Fitting a minibinder to a plant glutathione transferase

The site on this seed-plant glutathione transferase posed a problem of shape and polarity. It was lined mainly with aliphatic and aromatic side chains, interrupted by hydroxyl groups and a few charges. A binder has to cover such a surface without crowding it, and any polar group it buries gives up contact with water. All structures and binding effects described here came from computer prediction, not laboratory measurement.

Target sequence: MGFSILIVTLFLPMQPFGTVPAVVDGDYKIFESRAVMRYVAEKYRSQGPDLLGKTVEDRGQVEQWLDVEATTYHPPLLNLTLHVMFASVMGFPADQKLIKESEEKLAAVLDVYEAHLSKSKYLAGDFVSLADLAHLPFTDYLVGPIGKAYMIKDRKHVSAWWDDISSRPAWKEVLEKYSLPA

Starting binder sequence: MKLSKKDKQLLKDFFALPDAKTLFLIINEIFPDDEEIKKEFRKSFEPDIEIAKKIKKILKKYF

In silico complex, binder last:
């Protein structure tokens, strides 16, 4: 039994904002996926790869690119997800202006990534970290059902980075269990 | 928008799915060879799997 982590709220949210995932570890509660991933990575740091970085400087790079993912990369990609994938399912017209603006914003972010990844194997350095892995679920939507794989594939270094992280056995196992149809 | 309360909750749960995938990914990275730990963690997400199946069926109708 070495685990006390239970996901209690995925279908019946028990966290203050009514969103998932919320994680319970014994008596300890934590929510927000980006906080949860840091908690789990810190708790089990000695068990596998160090996803947080070894030094305070490496950790600073990991946290920097996690913040970029959350504040700059994710918002335009979320808009594409909502308006390209779900607008017709939810019965509202897709906002074509917002789609165009969001693609332009995401392209600008990816241009910054392209320049950076021409000089760094992964976002935080020569090691894979939470900063890279946090991109996987929504970027998988971008390259699949959103139908904008060219945004990744037309950028040499972003494409190589994406191929590297998306080919990891850990992610392939997630896809095996939880993928939407292509 | 004329979504029922239940359909709104289903969509909220669907948007939580990428976050759950992130957590599974992290567990799989930390414990790549421990199938028992990964299986136990996946059991905690079994209700999410059923929601994902429903959404997959809905989306297949439209995509």

The 63-residue binder met the target with two helices. Each candidate was made by mutating the reference, meaning the best binder up to that point.

1. Leu11Ala shortened a side chain in the binder's first helix that rested on target Met90. The predicted stability of the complex was essentially unchanged, and the reference stayed. Ala11 only grazed target Val89, and the binder shifted, losing some contacts with target Tyr178 and Leu180. The leucine seemed to matter more for positioning than for predicted affinity.

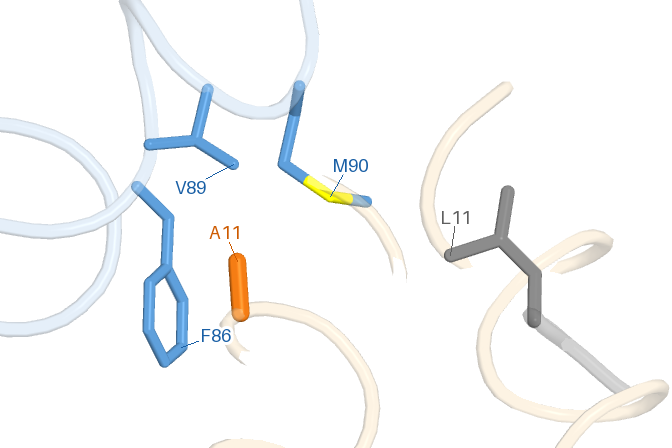
Leu11Ala, with the old binder overlaid on the new pose, shows the old side chain in gray, the new in orange, and target Phe86, Val89 and Met90 in blue. In every panel, a dashed line is a polar contact in that particular model; the discussion ignores those that don't recur across predictions.

2. Glu29Tyr replaced a first-helix glutamate that touched target Leu133 and Ala170 and formed a salt bridge with Arg168. Its predicted affinity came out behind the reference. The binder could not be placed reliably, but trading a charge pair for a bulky, neutral ring was a plausible cause.

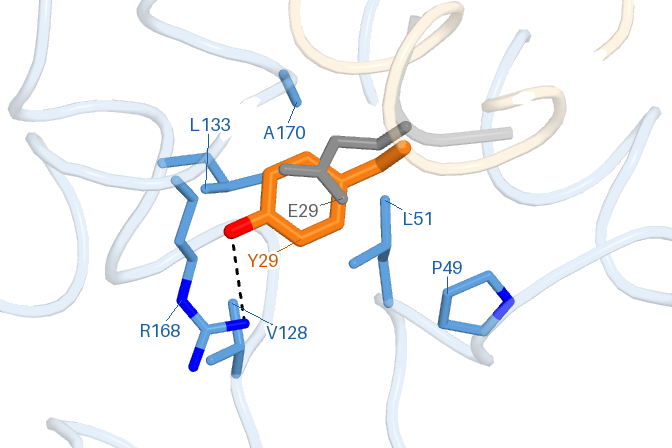
Glu29Tyr is shown with target Leu133, Arg168 and Ala170.

3. Ile26Trp enlarged a first-helix residue nestled against target Leu51, Leu130 and Leu133. In the model, the mutation left the binder worse at binding. No dependable pose emerged; the rigid indole may have been too large for this cluster of leucines.

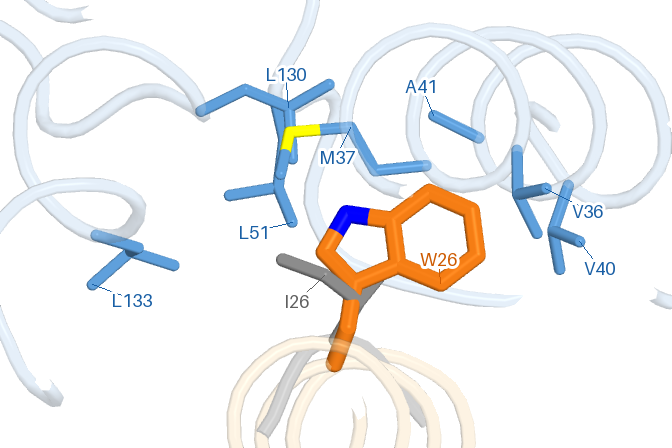
Ile26Trp is shown with target Leu51, Leu130 and Leu133.

4. Leu25Tyr changed the neighboring residue, which lay against target Leu133, Leu136, Ala170 and Trp171. Compared with the reference, the predicted outcome was a loss. The resulting geometry was uncertain, though an aromatic ring probably needed more room than this nonpolar patch offered.

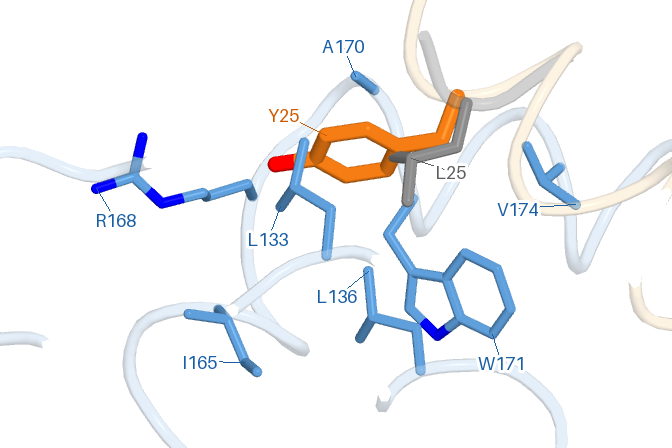
Leu25Tyr is shown with target Leu133, Leu136, Ala170 and Trp171.

5. Asp19Pro removed a first-helix carboxylate that touched target Pro21 and hydrogen-bonded to Ser33. The modelled complex was about as stable as before, so the reference was retained. Proline touched both target residues without the hydrogen bond. Binder Arg42 also lost its salt bridge to target Glu173, but new packing elsewhere, including binder Pro18 against target Pro137, may have compensated.

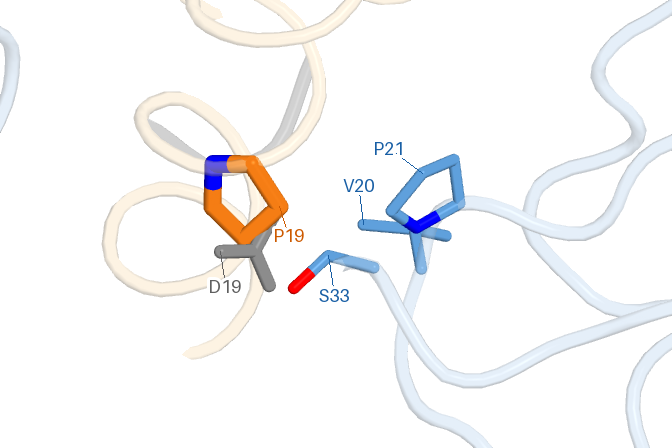
Asp19Pro is shown with target Val20, Pro21 and Ser33.

6. Lys21Gly deleted a first-helix side chain that ran along target Pro137, Trp171, Val174 and Tyr178 and hydrogen-bonded to the Tyr178 backbone. Computed affinity fell behind the reference. With no trustworthy pose, the cause could only be inferred: glycine would leave that space empty and also tends to weaken helices.

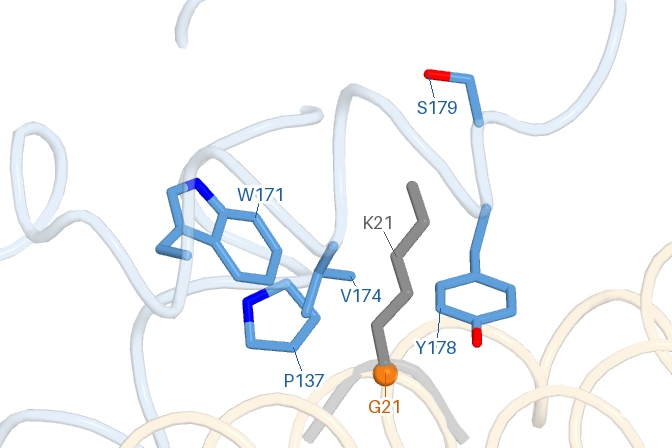
Lys21Gly is shown with target Pro137, Trp171, Val174 and Tyr178.

7. Leu59Val trimmed a second-helix residue touching target Phe86, Val89 and Leu180. The modelled candidate appeared no better or worse at binding and was not adopted. Valine made no consistent contact with the target, suggesting that this packing near the binder's end was dispensable.

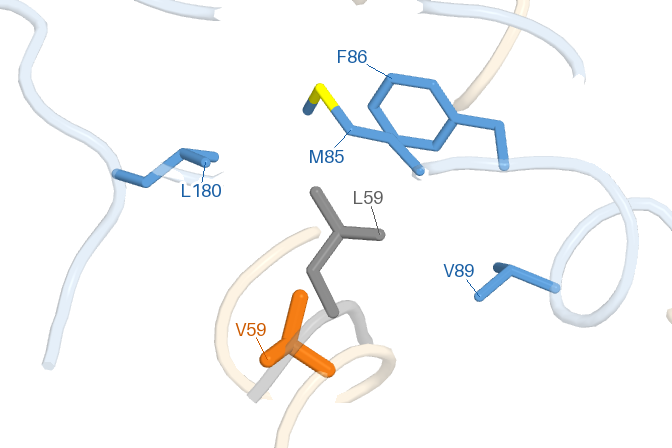
Leu59Val is shown with target Phe86, Val89 and Leu180.

8. Leu25Trp put an indole where the binder's leucine met target Leu133, Leu136, Ala170 and Trp171. The prediction was a loss relative to the reference. No reliable placement was found. Since tyrosine had also fared worse, a limit on size or shape was the simplest shared explanation.

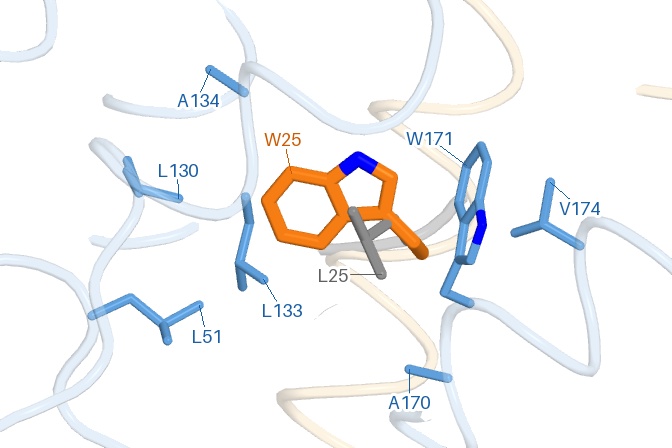
Leu25Trp is shown with target Leu133, Ala170 and Trp171.

9. Lys21Met substituted an uncharged chain for the lysine that lay along target Pro137, Trp171, Val174 and Tyr178. It was predicted to stabilize the complex and became the new reference. Methionine kept those packing partners while giving up the hydrogen bond to the target's Tyr178 backbone. Read alongside the glycine result, this suggested that lysine's hydrocarbon stretch had been the useful part, and that methionine supplied it without the cost of burying a charge.

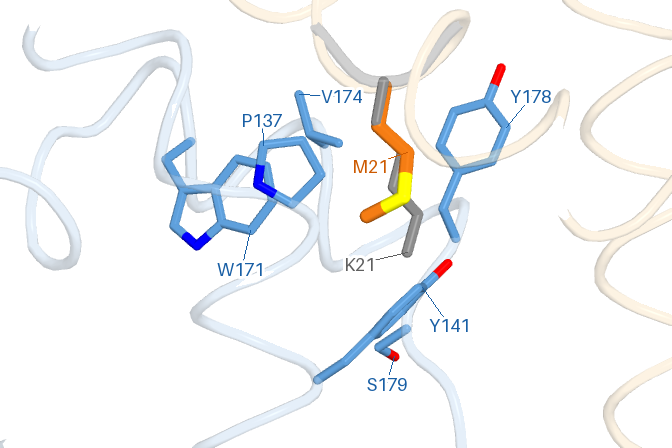
Lys21Met is shown with target Pro137, Trp171, Val174 and Tyr178.

10. Asn28Phe replaced a first-helix amide that touched target Ala170 and Glu173 and hydrogen-bonded to the Ala170 backbone. Its expected affinity trailed that of the Met21 reference. The ring kept both neighbors and reached target Val174, but the hydrogen bond vanished and binder Phe24 lost contact with target Val174 and Lys177. The added packing apparently did not repay what it displaced.

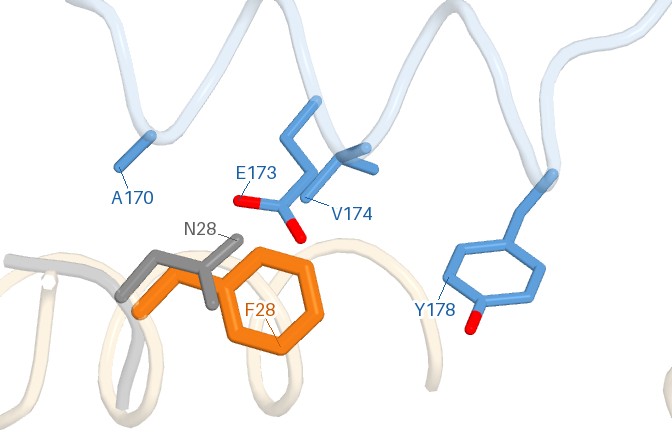
Asn28Phe is shown with target Ala170, Glu173 and Val174.

11. Ile55Leu moved the branch point of a second-helix side chain that only brushed target Leu180. Binding appeared neither better nor worse in the model, and the reference stood. Leucine made the same glancing contact, while contacts elsewhere were both gained and lost. So marginal a position probably could not distinguish the isomers.

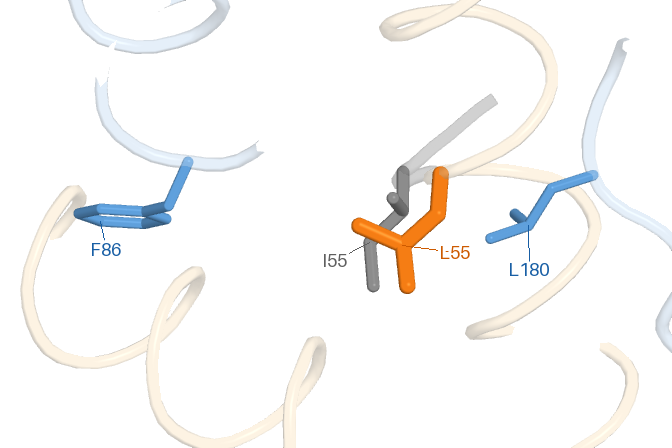
Ile55Leu is shown with target Phe86 and Leu180.

12. Asp48Phe placed an aromatic ring at a second-helix position where, in the reference, aspartate touched target Tyr178. The computed outcome was a gain, and the mutation joined Lys21Met in the reference. Phe48 kept that contact and reached target Thr9, Leu10 and Pro21, while binder Leu11 regained target Met90. A nonpolar ring likely bridged this largely hydrophobic surface better than a short carboxylate could.

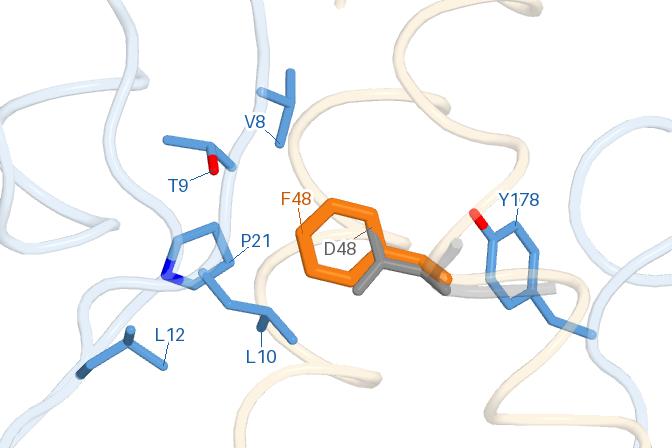
Asp48Phe is shown with target Thr9, Leu10, Pro21 and Tyr178.

13. Phe24Lys introduced a charge in the first helix, where the ring had leaned on target Val174 and Tyr178. Predicted stability hardly moved, and phenylalanine was retained. Lysine kept only the contact with target Val174. Its methylene groups may have provided enough packing while the amine stayed in water.

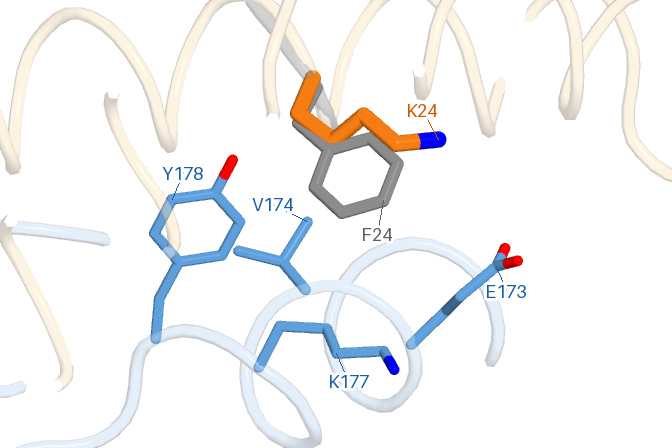
Phe24Lys is shown with target Glu173, Val174 and Tyr178.

14. Asp13Gly altered a first-helix residue that had no persistent contact with the target. Its predicted affinity came out below the reference. Glycine made no lasting contact either, so local contacts did not explain the result. A more flexible helix was one possibility; among other shifts, binder Phe41 lost target Tyr44 and binder Phe48 lost target Pro21.

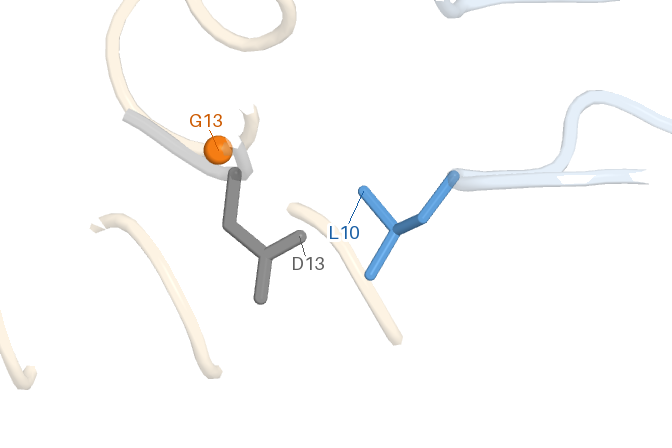
Asp13Gly is shown with target Leu10.

15. Met21Arg restored a positive charge where methionine lay against target Pro137, Trp171, Val174 and Tyr178. In the model, this left the binder worse at binding, and methionine stayed. Arginine formed a salt bridge with target Asp140 and kept the packing except at Pro137. The new ion pair probably failed to cover the cost of stripping water from a bulky charged group among nonpolar neighbors.

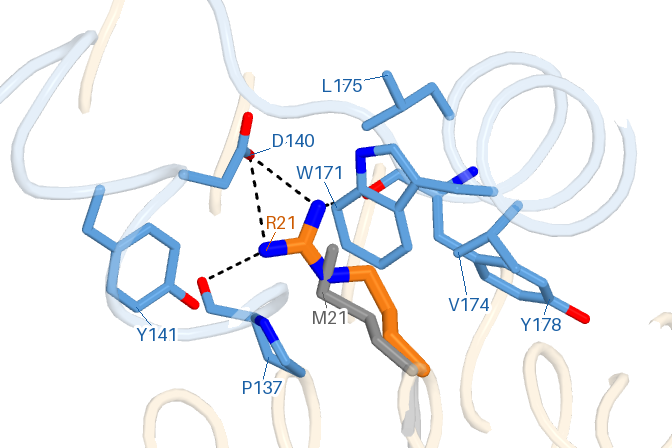
Met21Arg is shown with target Pro137, Asp140, Trp171 and Tyr178.

16. Pro18Thr exchanged a first-helix proline that sat against target Phe138 and Tyr141. Against the reference, the prediction was a gain, and the mutation was carried forward. Threonine kept both contacts, added target Pro137 and hydrogen-bonded to Tyr141. Binder Leu10 also reached target Phe86, and binder Ile51 reached target Leu10. The new bond and packing likely helped, as might restoring the backbone NH that proline lacks.

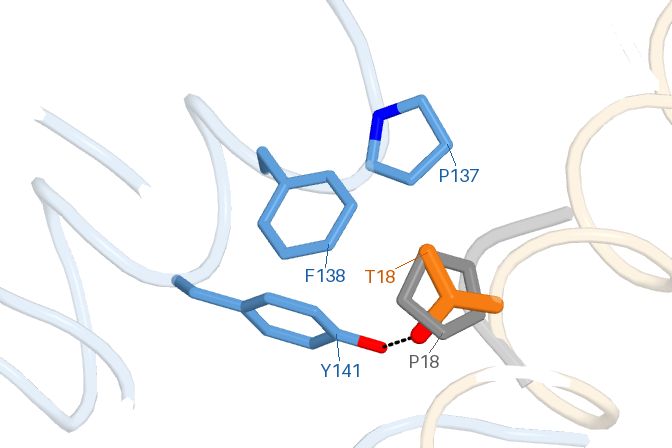
Pro18Thr is shown with target Pro137, Phe138 and Tyr141.

17. Ser44Ala removed the hydroxyl from a second-helix residue touching target Ile7 and Val8. The computed stability of the complex stayed about level, leaving the reference in place. Alanine only skimmed target Ile7 and Thr9, and binder Leu23 and Phe48 lost target Val8, which suggested that these contacts contributed little.

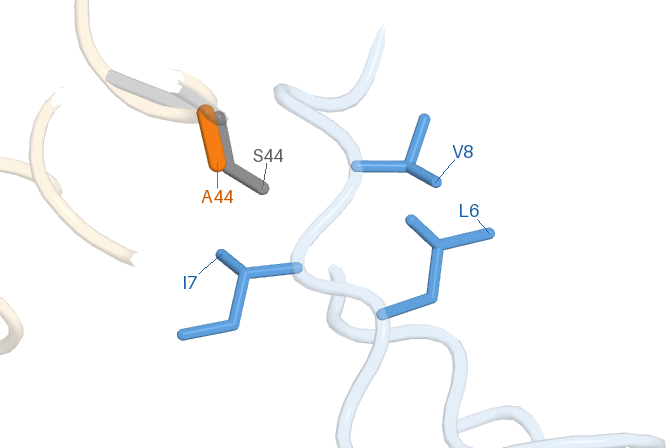
Ser44Ala is shown with target Leu6, Ile7 and Val8.

The best design overall combined Pro18Thr, Lys21Met and Asp48Phe. It was predicted to bind far better than the starting binder, with a confidently modelled interface.

Final binder sequence: MKLSKKDKQLLKDFFALTDAMTLFLIINEIFPDDEEIKKEFRKSFEPFIEIAKKIKKILKKYF

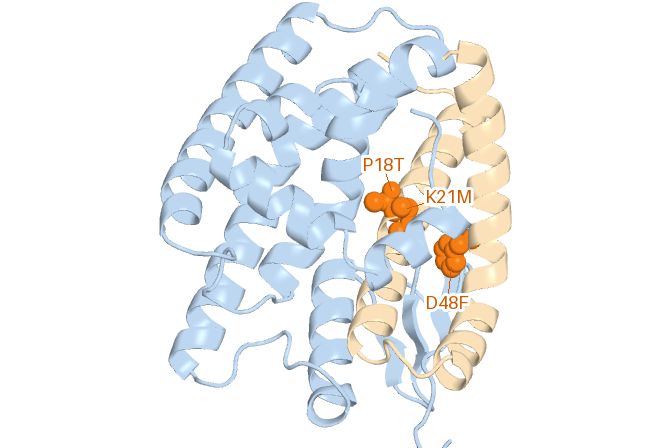
The final complex is shown with the target in pale blue, the binder in pale orange, and the side chains from Pro18Thr, Lys21Met and Asp48Phe as orange spheres.

The predictions favored an interface carried largely by the binder's first helix. Position 21 did best with a long, uncharged side chain against target Trp171, Val174 and Tyr178, while binder Leu25 and Ile26 supplied medium-sized aliphatic groups around target Leu133. Polar residues were favored at particular partners: binder Thr18 with target Tyr141, binder Asn28 with the target's Ala170 backbone, and binder Glu29 with target Arg168. On the second helix, position 48 favored a hydrophobic ring reaching target Leu10 and Pro21. Binder positions 11, 19, 24, 44, 55 and 59 each tolerated the one substitution tried.

The predictions argued against aromatic replacements at binder positions 25, 26, 28 and 29, against glycine at helical positions 13 and 21, and against charge at position 21, even when it brought a salt bridge.